# A nanobody at a lysine-bearing strand of a DUF5666 protein

A lysine stands at the end of a strand in the DUF5666 domain-containing protein of Pigmentiphaga litoralis, offering a binder both a positive charge and a hydrocarbon stem. Here a 120-residue nanobody was mutated against the surrounding surface, each variant being built on the best design so far, the incumbent. All structures and binding changes were computed by a model that assessed predicted interfaces; none was measured.

Target sequence: MTALSLAVLCSLAVAHGDWPAQHGGIMNEGGETSFELIQKGKATTVCLSDHGKPIATRGATGTLQVTRAGKETRHDIKAVANGNCLAASGAVMALRAGDTALARVEQADGSVVIGRFAVR

Starting nanobody: QVQLQESGGGLVQAGGSLRLSCAASGSISSKFDFGWYRQAPGKEREQVAGILSFGVTFYADSVKGRFTISRDNDTVYLQMNSLKPEDTAVYYCAADRGQGVNLGYDYDYWGQGTQVTVSS

Computed backbone of the complex, before any changes:
């Protein structure tokens, strides 16, 4: 009597937000597209990737919403030429533990991707 | 380690142009961020421009529209147009390995500086 074990083909889903930061920024939580949020000098930048591969952002626009203690501040972001990043046109407050951010990016083809950040 | 050598400074009349160069050598890589700083006598050093390893640039308000930072491999440039007497200063190139969300301007490596003098 051969007991055939129920071998369950377990697909281990790896969340896209598990990819490591490439510029020392913070990575989004959850979602299919990886977002990296970087602040250095006077620049605040969001960079997009899929499974470690840069996603071109030529012609993309979007917004970065920062929330601190329930107060929301919204900033326009715009593609940096020839890359996978969008930069804020104006100053964004320095993020600290407890802040959250939401990046909403509209690609040139009209598709929209959203990245959520929790600053720790 | 990394060494930075500025060149291209000099005396120029107001309204004129100069192009500064910063040659980086040693343990440099494409991951480095660069900045240009200036210091006039009796004043604190200020950052006038920065370029991040992923191509984002930023400028002090006092030079926006007149100065352009760029990078070609291990050389960083500062194109300075429409120069004013208040641009008179020693200009320094600075660099670091582009890590973290550190919002400071505390770069690890500094050049010796090049004098820019703008006469009226």
């Amino acid at each position: 009597m051969t007991a055939l074990s129920l071998a369950v083909l377990c697909s281990l889903a790896v969340a896209h937000g598990d990819w490591p930061a490439q510029h020392g920024g913070i990575m989004n939580e959850g979602g299919e597209t990886s977002f990296e949020l970087i602040q250095k000098g006077k620049a605040t930048t969001v960079c997009l990737s899929d499974h470690g591969k840069p996603i071109a952002t030529r012609g993309a626009t979007g917004t970065l919403q920062v929330t601190r203690a329930g107060k929301e501040t919204r900033h326009d972001i715009k593609a940096v030429a020839n890359g996978n990043c969008l930069a804020a046109s104006g100053a964004v407050m320095a993020l600290r533990a407890g802040d959250t951010a939401l990046a909403r990016v509209e690609q040139a083809d009209g598709s929209v991707v959203i990245g959520r950040f929790a600053v720790r | 380690q990394v060494q930075l050598q500025e060149s291209g400074g000099g005396l120029v009349q107001a309204g004129g142009s100069l192009r500064l160069s910063c040659a980086a050598s040693g343990s440099i890589s494409s991951k480095f961020d660069f900045g240009w700083y200036r210091q006039a006598p009796g004043k604190e050093r200020e950052q006038v421009a920065g370029i991040l390893s992923f191509g984002v640039t930023f400028y002090a308000d006092s030079v926006k529209g007149r100065f352009t930072i760029s990078r070609d491999n291990d050389t960083v440039y500062l194109q300075m147009n429409s120069l004013k007497p208040e641009d008179t200063a020693v200009y320094y190139c600075a660099a670091d390995r582009g890590q973290g969300v550190n919002l400071g301007y505390d770069y690890d490596y500094w050049g010796q500086g090049t004098q820019v003098t703008v006469s009226s």

Numbering runs sequentially along each chain, not by an antibody scheme. Mutations always refer to the nanobody.

## 1. Ser53Thr/Asp96Gln

Ser53, in CDR2, grazed the target's His23, while Asp96, in CDR3, formed a salt bridge with the target's Lys40. The pair was predicted to hurt binding badly. No reliable pose emerged. Glutamine lacks the charge for that bridge, a plausible cause, although Thr53 was not tested separately.

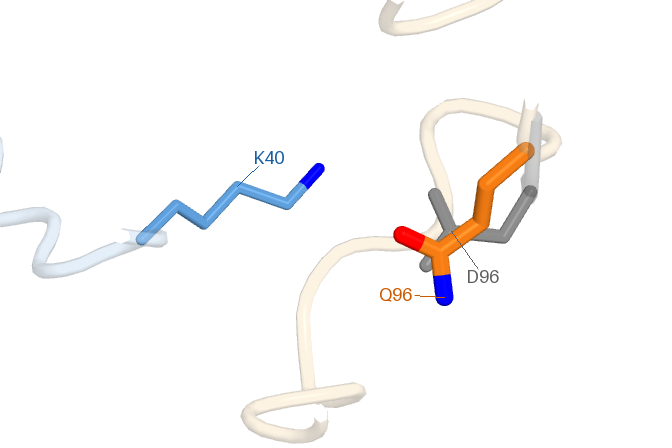
Asp96Gln near the target's Lys40, with the old side chain gray, the new one orange and target residues blue. Each close-up shows one of several predicted models, with close polar atoms joined by dashes; the text follows the consensus of the predictions, so the two can differ.

## 2. Leu52Phe/Phe58Tyr

In CDR2, Leu52 lay against the target's Lys40, and Phe58 against its Gly41, Lys42 and Ala43. After these mutations, the modelled binder held on more tightly, and it became the incumbent.

Phe52 reached the target's Ile38 and Ala43 as well as Lys40, while Tyr58 kept Lys42 and Ala43. The nanobody repositioned, and framework residues Gln47 and Lys64 hydrogen-bonded to the target backbone at Lys42 and Ser89, respectively. The binder's Asp33 lost a salt bridge to Lys40, and its Val101 a backbone bond to Gly24. Broader nonpolar coverage may have outweighed those losses.

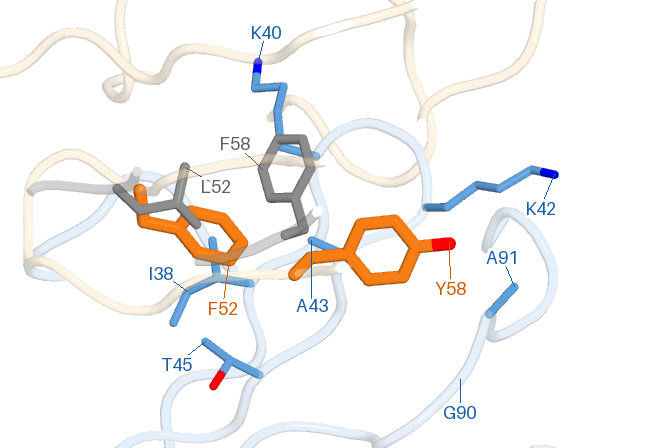
Leu52Phe and Phe58Tyr beside the target's Ile38, Lys40, Lys42 and Ala43.

## 3. Phe54His/Gln99Ala

Phe54 rested among the target's His23, Ile38, Cys47 and Cys85; Gln99 only brushed its Gly24. The predicted outcome was a large loss of affinity.

Ala99 remained peripheral. His54 hydrogen-bonded to the target's Thr45 but left Cys85, and in the altered pose the binder's Phe52 lost Ile38 and Ala43. New polar contacts apparently could not replace the nonpolar ones.

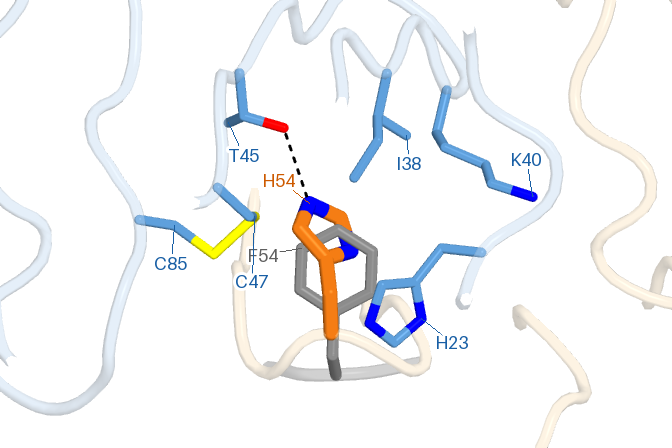
Phe54His among the target's His23, Ile38, Thr45, Cys47 and Cys85.

## 4. Asp33Gln/Phe52Tyr

Asp33, in CDR1, touched the target's Lys40, and Phe52 covered its Ile38, Lys40 and Ala43. Compared with the incumbent, this variant showed a steep fall in predicted affinity. The model could not place it with confidence. Either removing a charge near the lysine or adding a hydroxyl to nonpolar packing could have been responsible.

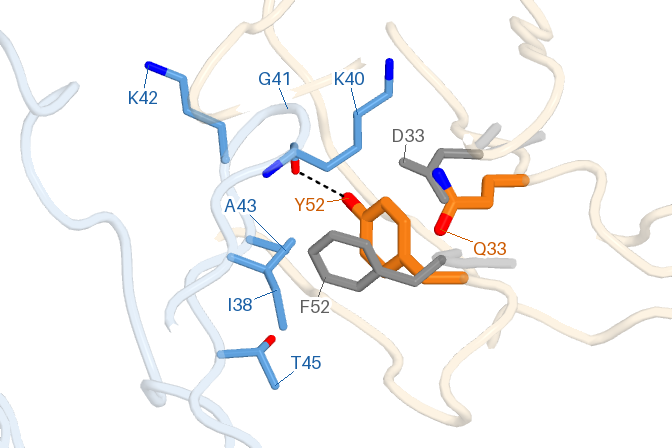
Asp33Gln and Phe52Tyr near the target's Ile38, Lys40 and Ala43.

## 5. Tyr58Ile

Tyr58 lay against the target's Lys42 and Ala43. This single mutation appeared, in the model, to damage binding severely. No credible complex formed, suggesting that a short, β-branched side chain could not cover this turn as a flat ring did.

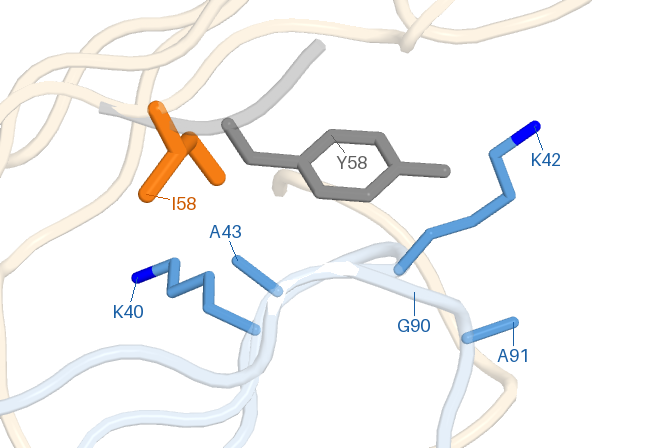
Tyr58Ile beside the target's Lys42 and Ala43.

## 6. Asp33Glu/Phe54Ser

Asp33 adjoined the target's Lys40, and Phe54 occupied the patch around its Ile38 and Cys85. With both replaced, the binder was expected to hold on far more loosely. Its placement was uncertain. Serine would leave much of the patch uncovered, though the longer acid may also have contributed.

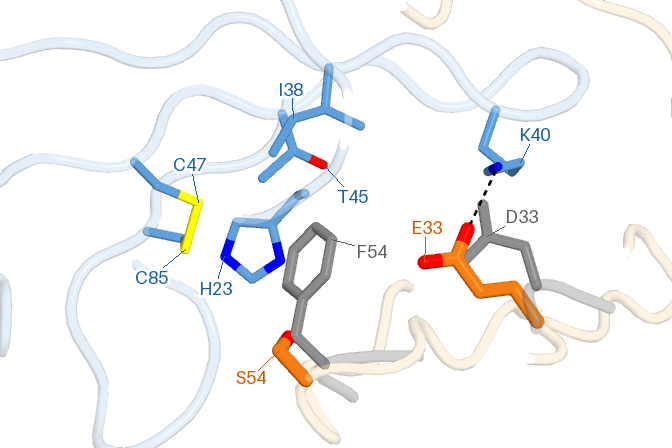
Asp33Glu and Phe54Ser with the target's His23, Ile38, Lys40, Cys47 and Cys85.

## 7. Val101Ile/Asn102Val

In CDR3, Val101 skimmed the target's Gly24, and Asn102 leaned on its Lys40. The calculation gave a loss of affinity.

Ile101 made only glancing contacts, and Val102 made no lasting one. The binder's Leu103 also slipped from the target's Ile26 and Gln39, so the mutations probably disturbed how the loop lay.

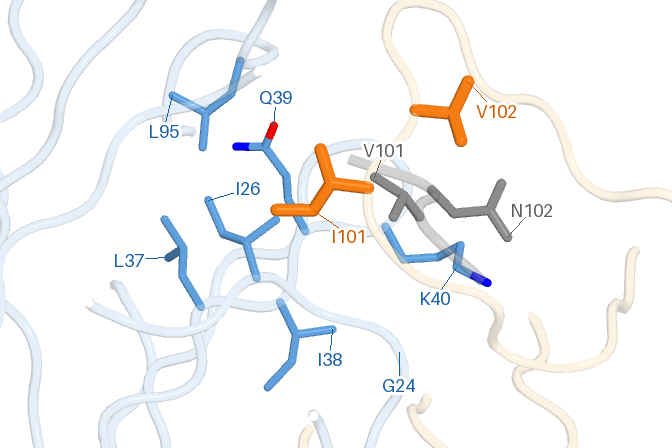
Val101Ile and Asn102Val near the target's Gly24, Ile26, Gln39 and Lys40.

## 8. Asn102Ser/Leu103Phe

Asn102 touched the target's Lys40, while Leu103 nestled among its Ile26, Ile38, Gln39, Leu95 and Val119. Relative to the incumbent, predicted affinity fell.

Ser102 disengaged, and Phe103 retained only Leu95 and Val119. The rigid ring may have fitted this hydrophobic site less well than leucine, or the serine may have let the loop drift.

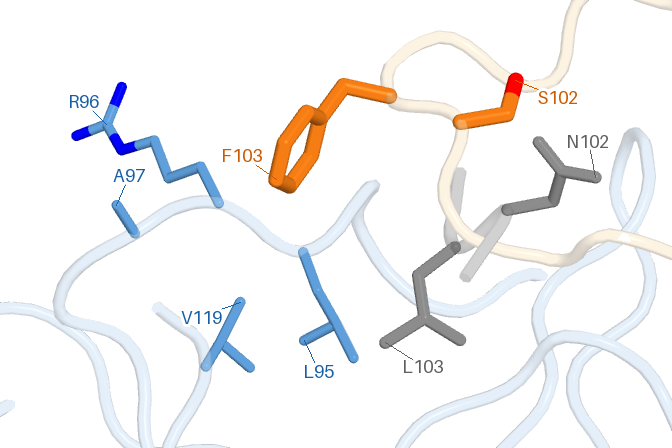
Asn102Ser and Leu103Phe near the target's Leu95 and Val119, with the old binder laid onto the new pose.

## 9. Phe54Gln/Tyr58Glu

Phe54 contacted the target's His23, Ile38, Cys47 and Cys85, and Tyr58 its Lys42 and Ala43. The combination seemed to weaken modelled binding.

Gln54 hydrogen-bonded to the target's Thr45 but lost Ile38; Glu58 bonded to its Lys42 backbone but lost Ala43. As with His54, the binder moved and Phe52 gave up Ile38 and Ala43. Hydrogen bonds again appeared a poor exchange for aromatic packing.

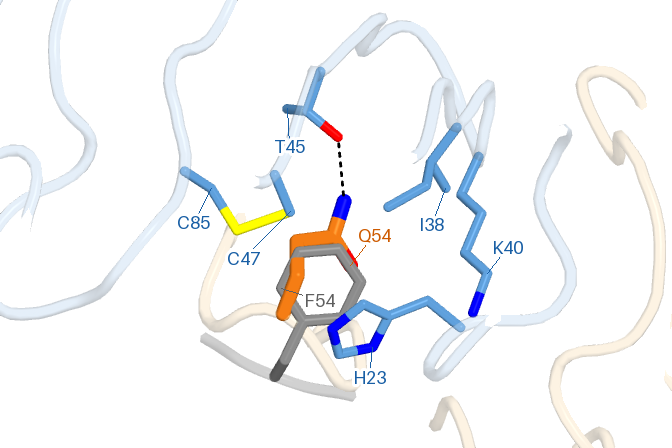
Phe54Gln among the target's His23, Ile38, Thr45, Cys47 and Cys85.

## 10. Phe52Tyr/Asn102Tyr

Phe52 spanned the target's Ile38, Lys40 and Ala43, and Asn102 met its Lys40. After the exchange, the computed grip was looser than the incumbent's.

Tyr52 hydrogen-bonded to the Lys40 backbone but left Ile38, and Tyr102 merely brushed the target's Gln39. The binder's Phe54 and Leu103 lost some packing too. Asp33 regained its salt bridge, which evidently did not compensate.

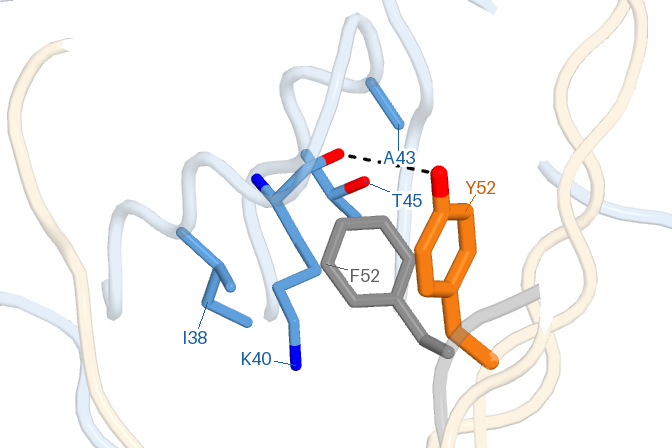
Phe52Tyr beside the target's Ile38, Lys40, Ala43 and Thr45.

## 11. Tyr105Arg

Tyr105, in CDR3, made slight contact with the target's Gly41. The prediction was essentially no change in affinity, and the incumbent stayed. Arg105 only grazed the target's Lys40 and Gly41, so neither side chain seemed to contribute much.

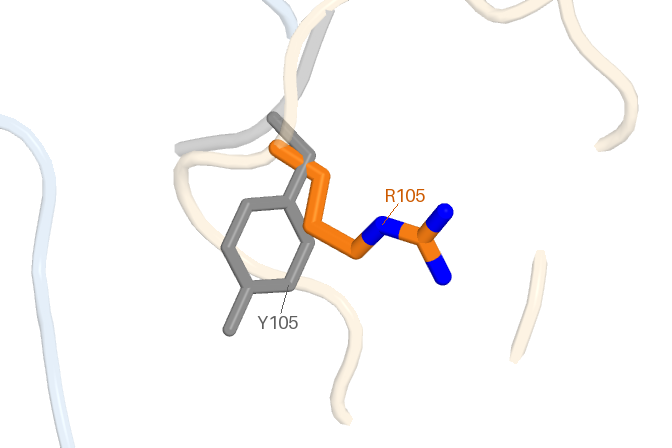
Tyr105Arg, with no target residue close enough to be drawn.

## 12. Phe52Trp/Gly98Tyr

Phe52 sat against the target's Ile38, Lys40 and Ala43, while Gly98 lightly touched its His23 and Gly24. Against the incumbent, the variant suffered a large predicted loss of affinity. No dependable arrangement was found. Both mutations added bulk, and either might have crowded the interface.

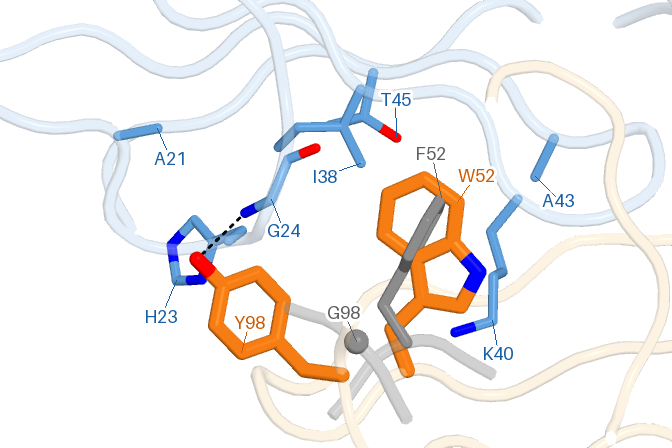
Phe52Trp and Gly98Tyr near the target's His23, Gly24, Ile38, Lys40 and Ala43.

## 13. Phe54Tyr/Asp96Glu

Phe54 covered the target's Ile38 and nearby cysteines, and Asp96 paired with its Lys40. These chemically conservative mutations were predicted to impair binding greatly. The model settled on no convincing pose. The added hydroxyl might not have fitted, or the longer acid might have misaligned the salt bridge.

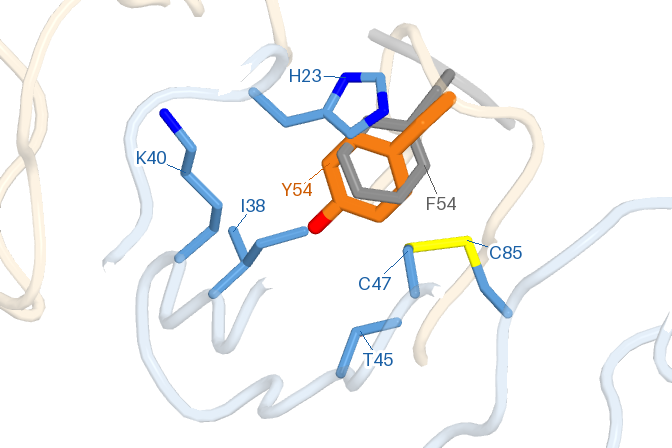
Phe54Tyr among the target's His23, Ile38, Cys47 and Cys85.

## 14. Gly98Ser/Tyr105Asp

Gly98 brushed the target's His23 and Gly24, and Tyr105 its Gly41. Thus mutated, the binder was predicted to hold on more tightly, and it replaced the incumbent.

Ser98 stayed marginal, but Asp105 formed a backbone-to-backbone hydrogen bond with Gly41. The binder's Asn102 and Leu103 made similar bonds with the target's Gln39, although Leu103 lost some packing. Closer main-chain pairing may explain the gain, which cannot be assigned to either mutation alone.

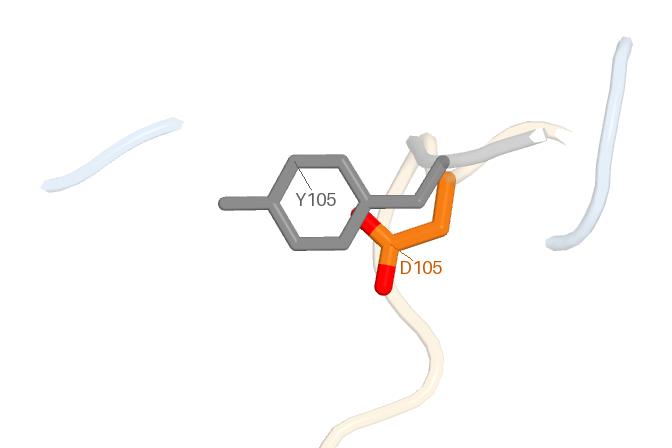
Tyr105Asp, with no target residue near enough to be shown.

## 15. Tyr58Ile/Asp105Arg

Tyr58 rested on the target's Lys42 and Ala43, and Asp105 bonded through its backbone to the target's Gly41. The computed result was a heavy loss of affinity. The complex could not be modelled reliably. Ile58 had done the same alone, whereas Arg105 had earlier been tolerated, making isoleucine the likelier cause.

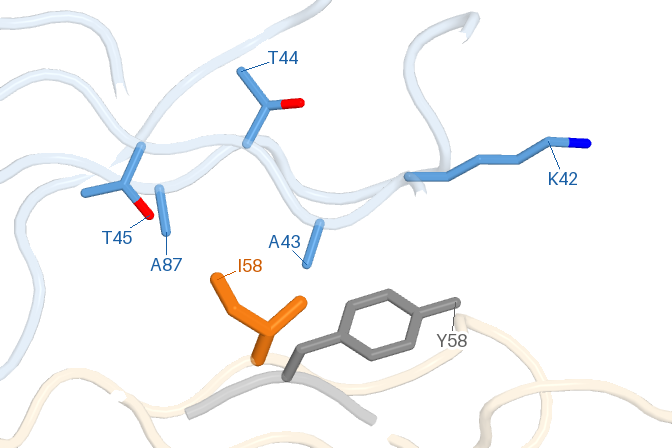
Tyr58Ile near the target's Lys42, Ala43 and Thr44.

## 16. Asp108Ala

Asp108, late in CDR3, had no persistent contact with the target. Compared with the incumbent, the variant gained predicted affinity, and the mutation was kept.

Ala108 also stayed clear of the target. The binder's Leu103 recovered the target's Leu95, while its Asn102 lost hydrogen bonds to His23 and Gly24. These contacts do not readily explain the gain; an indirect effect on loop shape is possible.

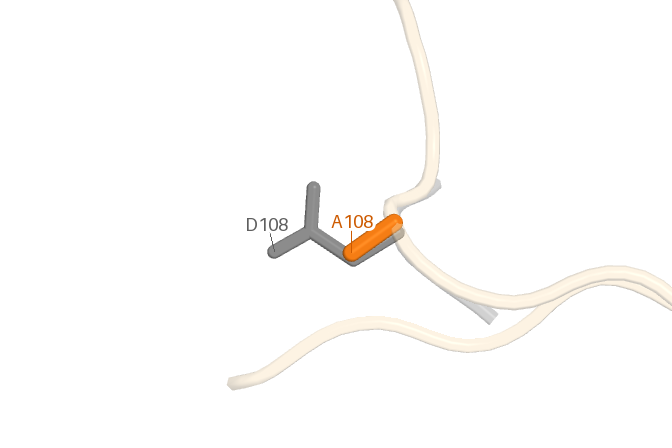
Asp108Ala, with no target residue within drawing range.

## The resulting design

The best design carried Leu52Phe/Phe58Tyr/Gly98Ser/Tyr105Asp/Asp108Ala. Its predicted binding was far better than that of the starting nanobody, and its interface was modelled with moderate confidence.

Final nanobody: QVQLQESGGGLVQAGGSLRLSCAASGSISSKFDFGWYRQAPGKEREQVAGIFSFGVTYYADSVKGRFTISRDNDTVYLQMNSLKPEDTAVYYCAADRSQGVNLGDDYAYWGQGTQVTVSS

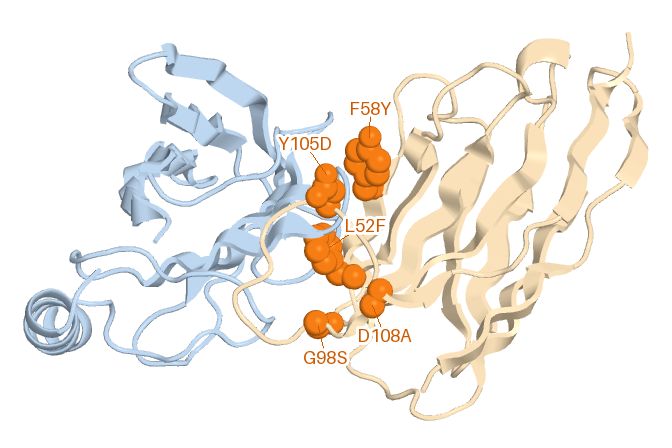
The whole final complex, target pale blue and binder pale orange, with side chains that differ from the start as orange spheres.

## What the target wants

The predictions favored surrounding the target's Lys40, with the binder's Asp96 supplying a salt bridge and Asp33 and Tyr107 lying alongside. In CDR2, they favored Phe52 over the target's Ile38 and Ala43, Phe54 against its His23, Ile38 and Cys85, and an aromatic ring at position 58 over its Lys42 and Ala43. In CDR3, they favored Leu103 against the target's Ile26 and Leu95, with the loop's backbone hydrogen-bonding to Gln39 and Lys40. Framework residues Gln47 and Lys64 added bonds to the target backbone, while position 105 accepted varied side chains.

The predictions disfavored isoleucine at position 58 most directly. Variants that made Phe52 or Phe54 larger or more polar, or replaced Asp33, Asp96, Asn102 or Leu103, also fared worse, though always as paired mutations. Overall, they argued against trading nonpolar packing for an extra side-chain hydrogen bond.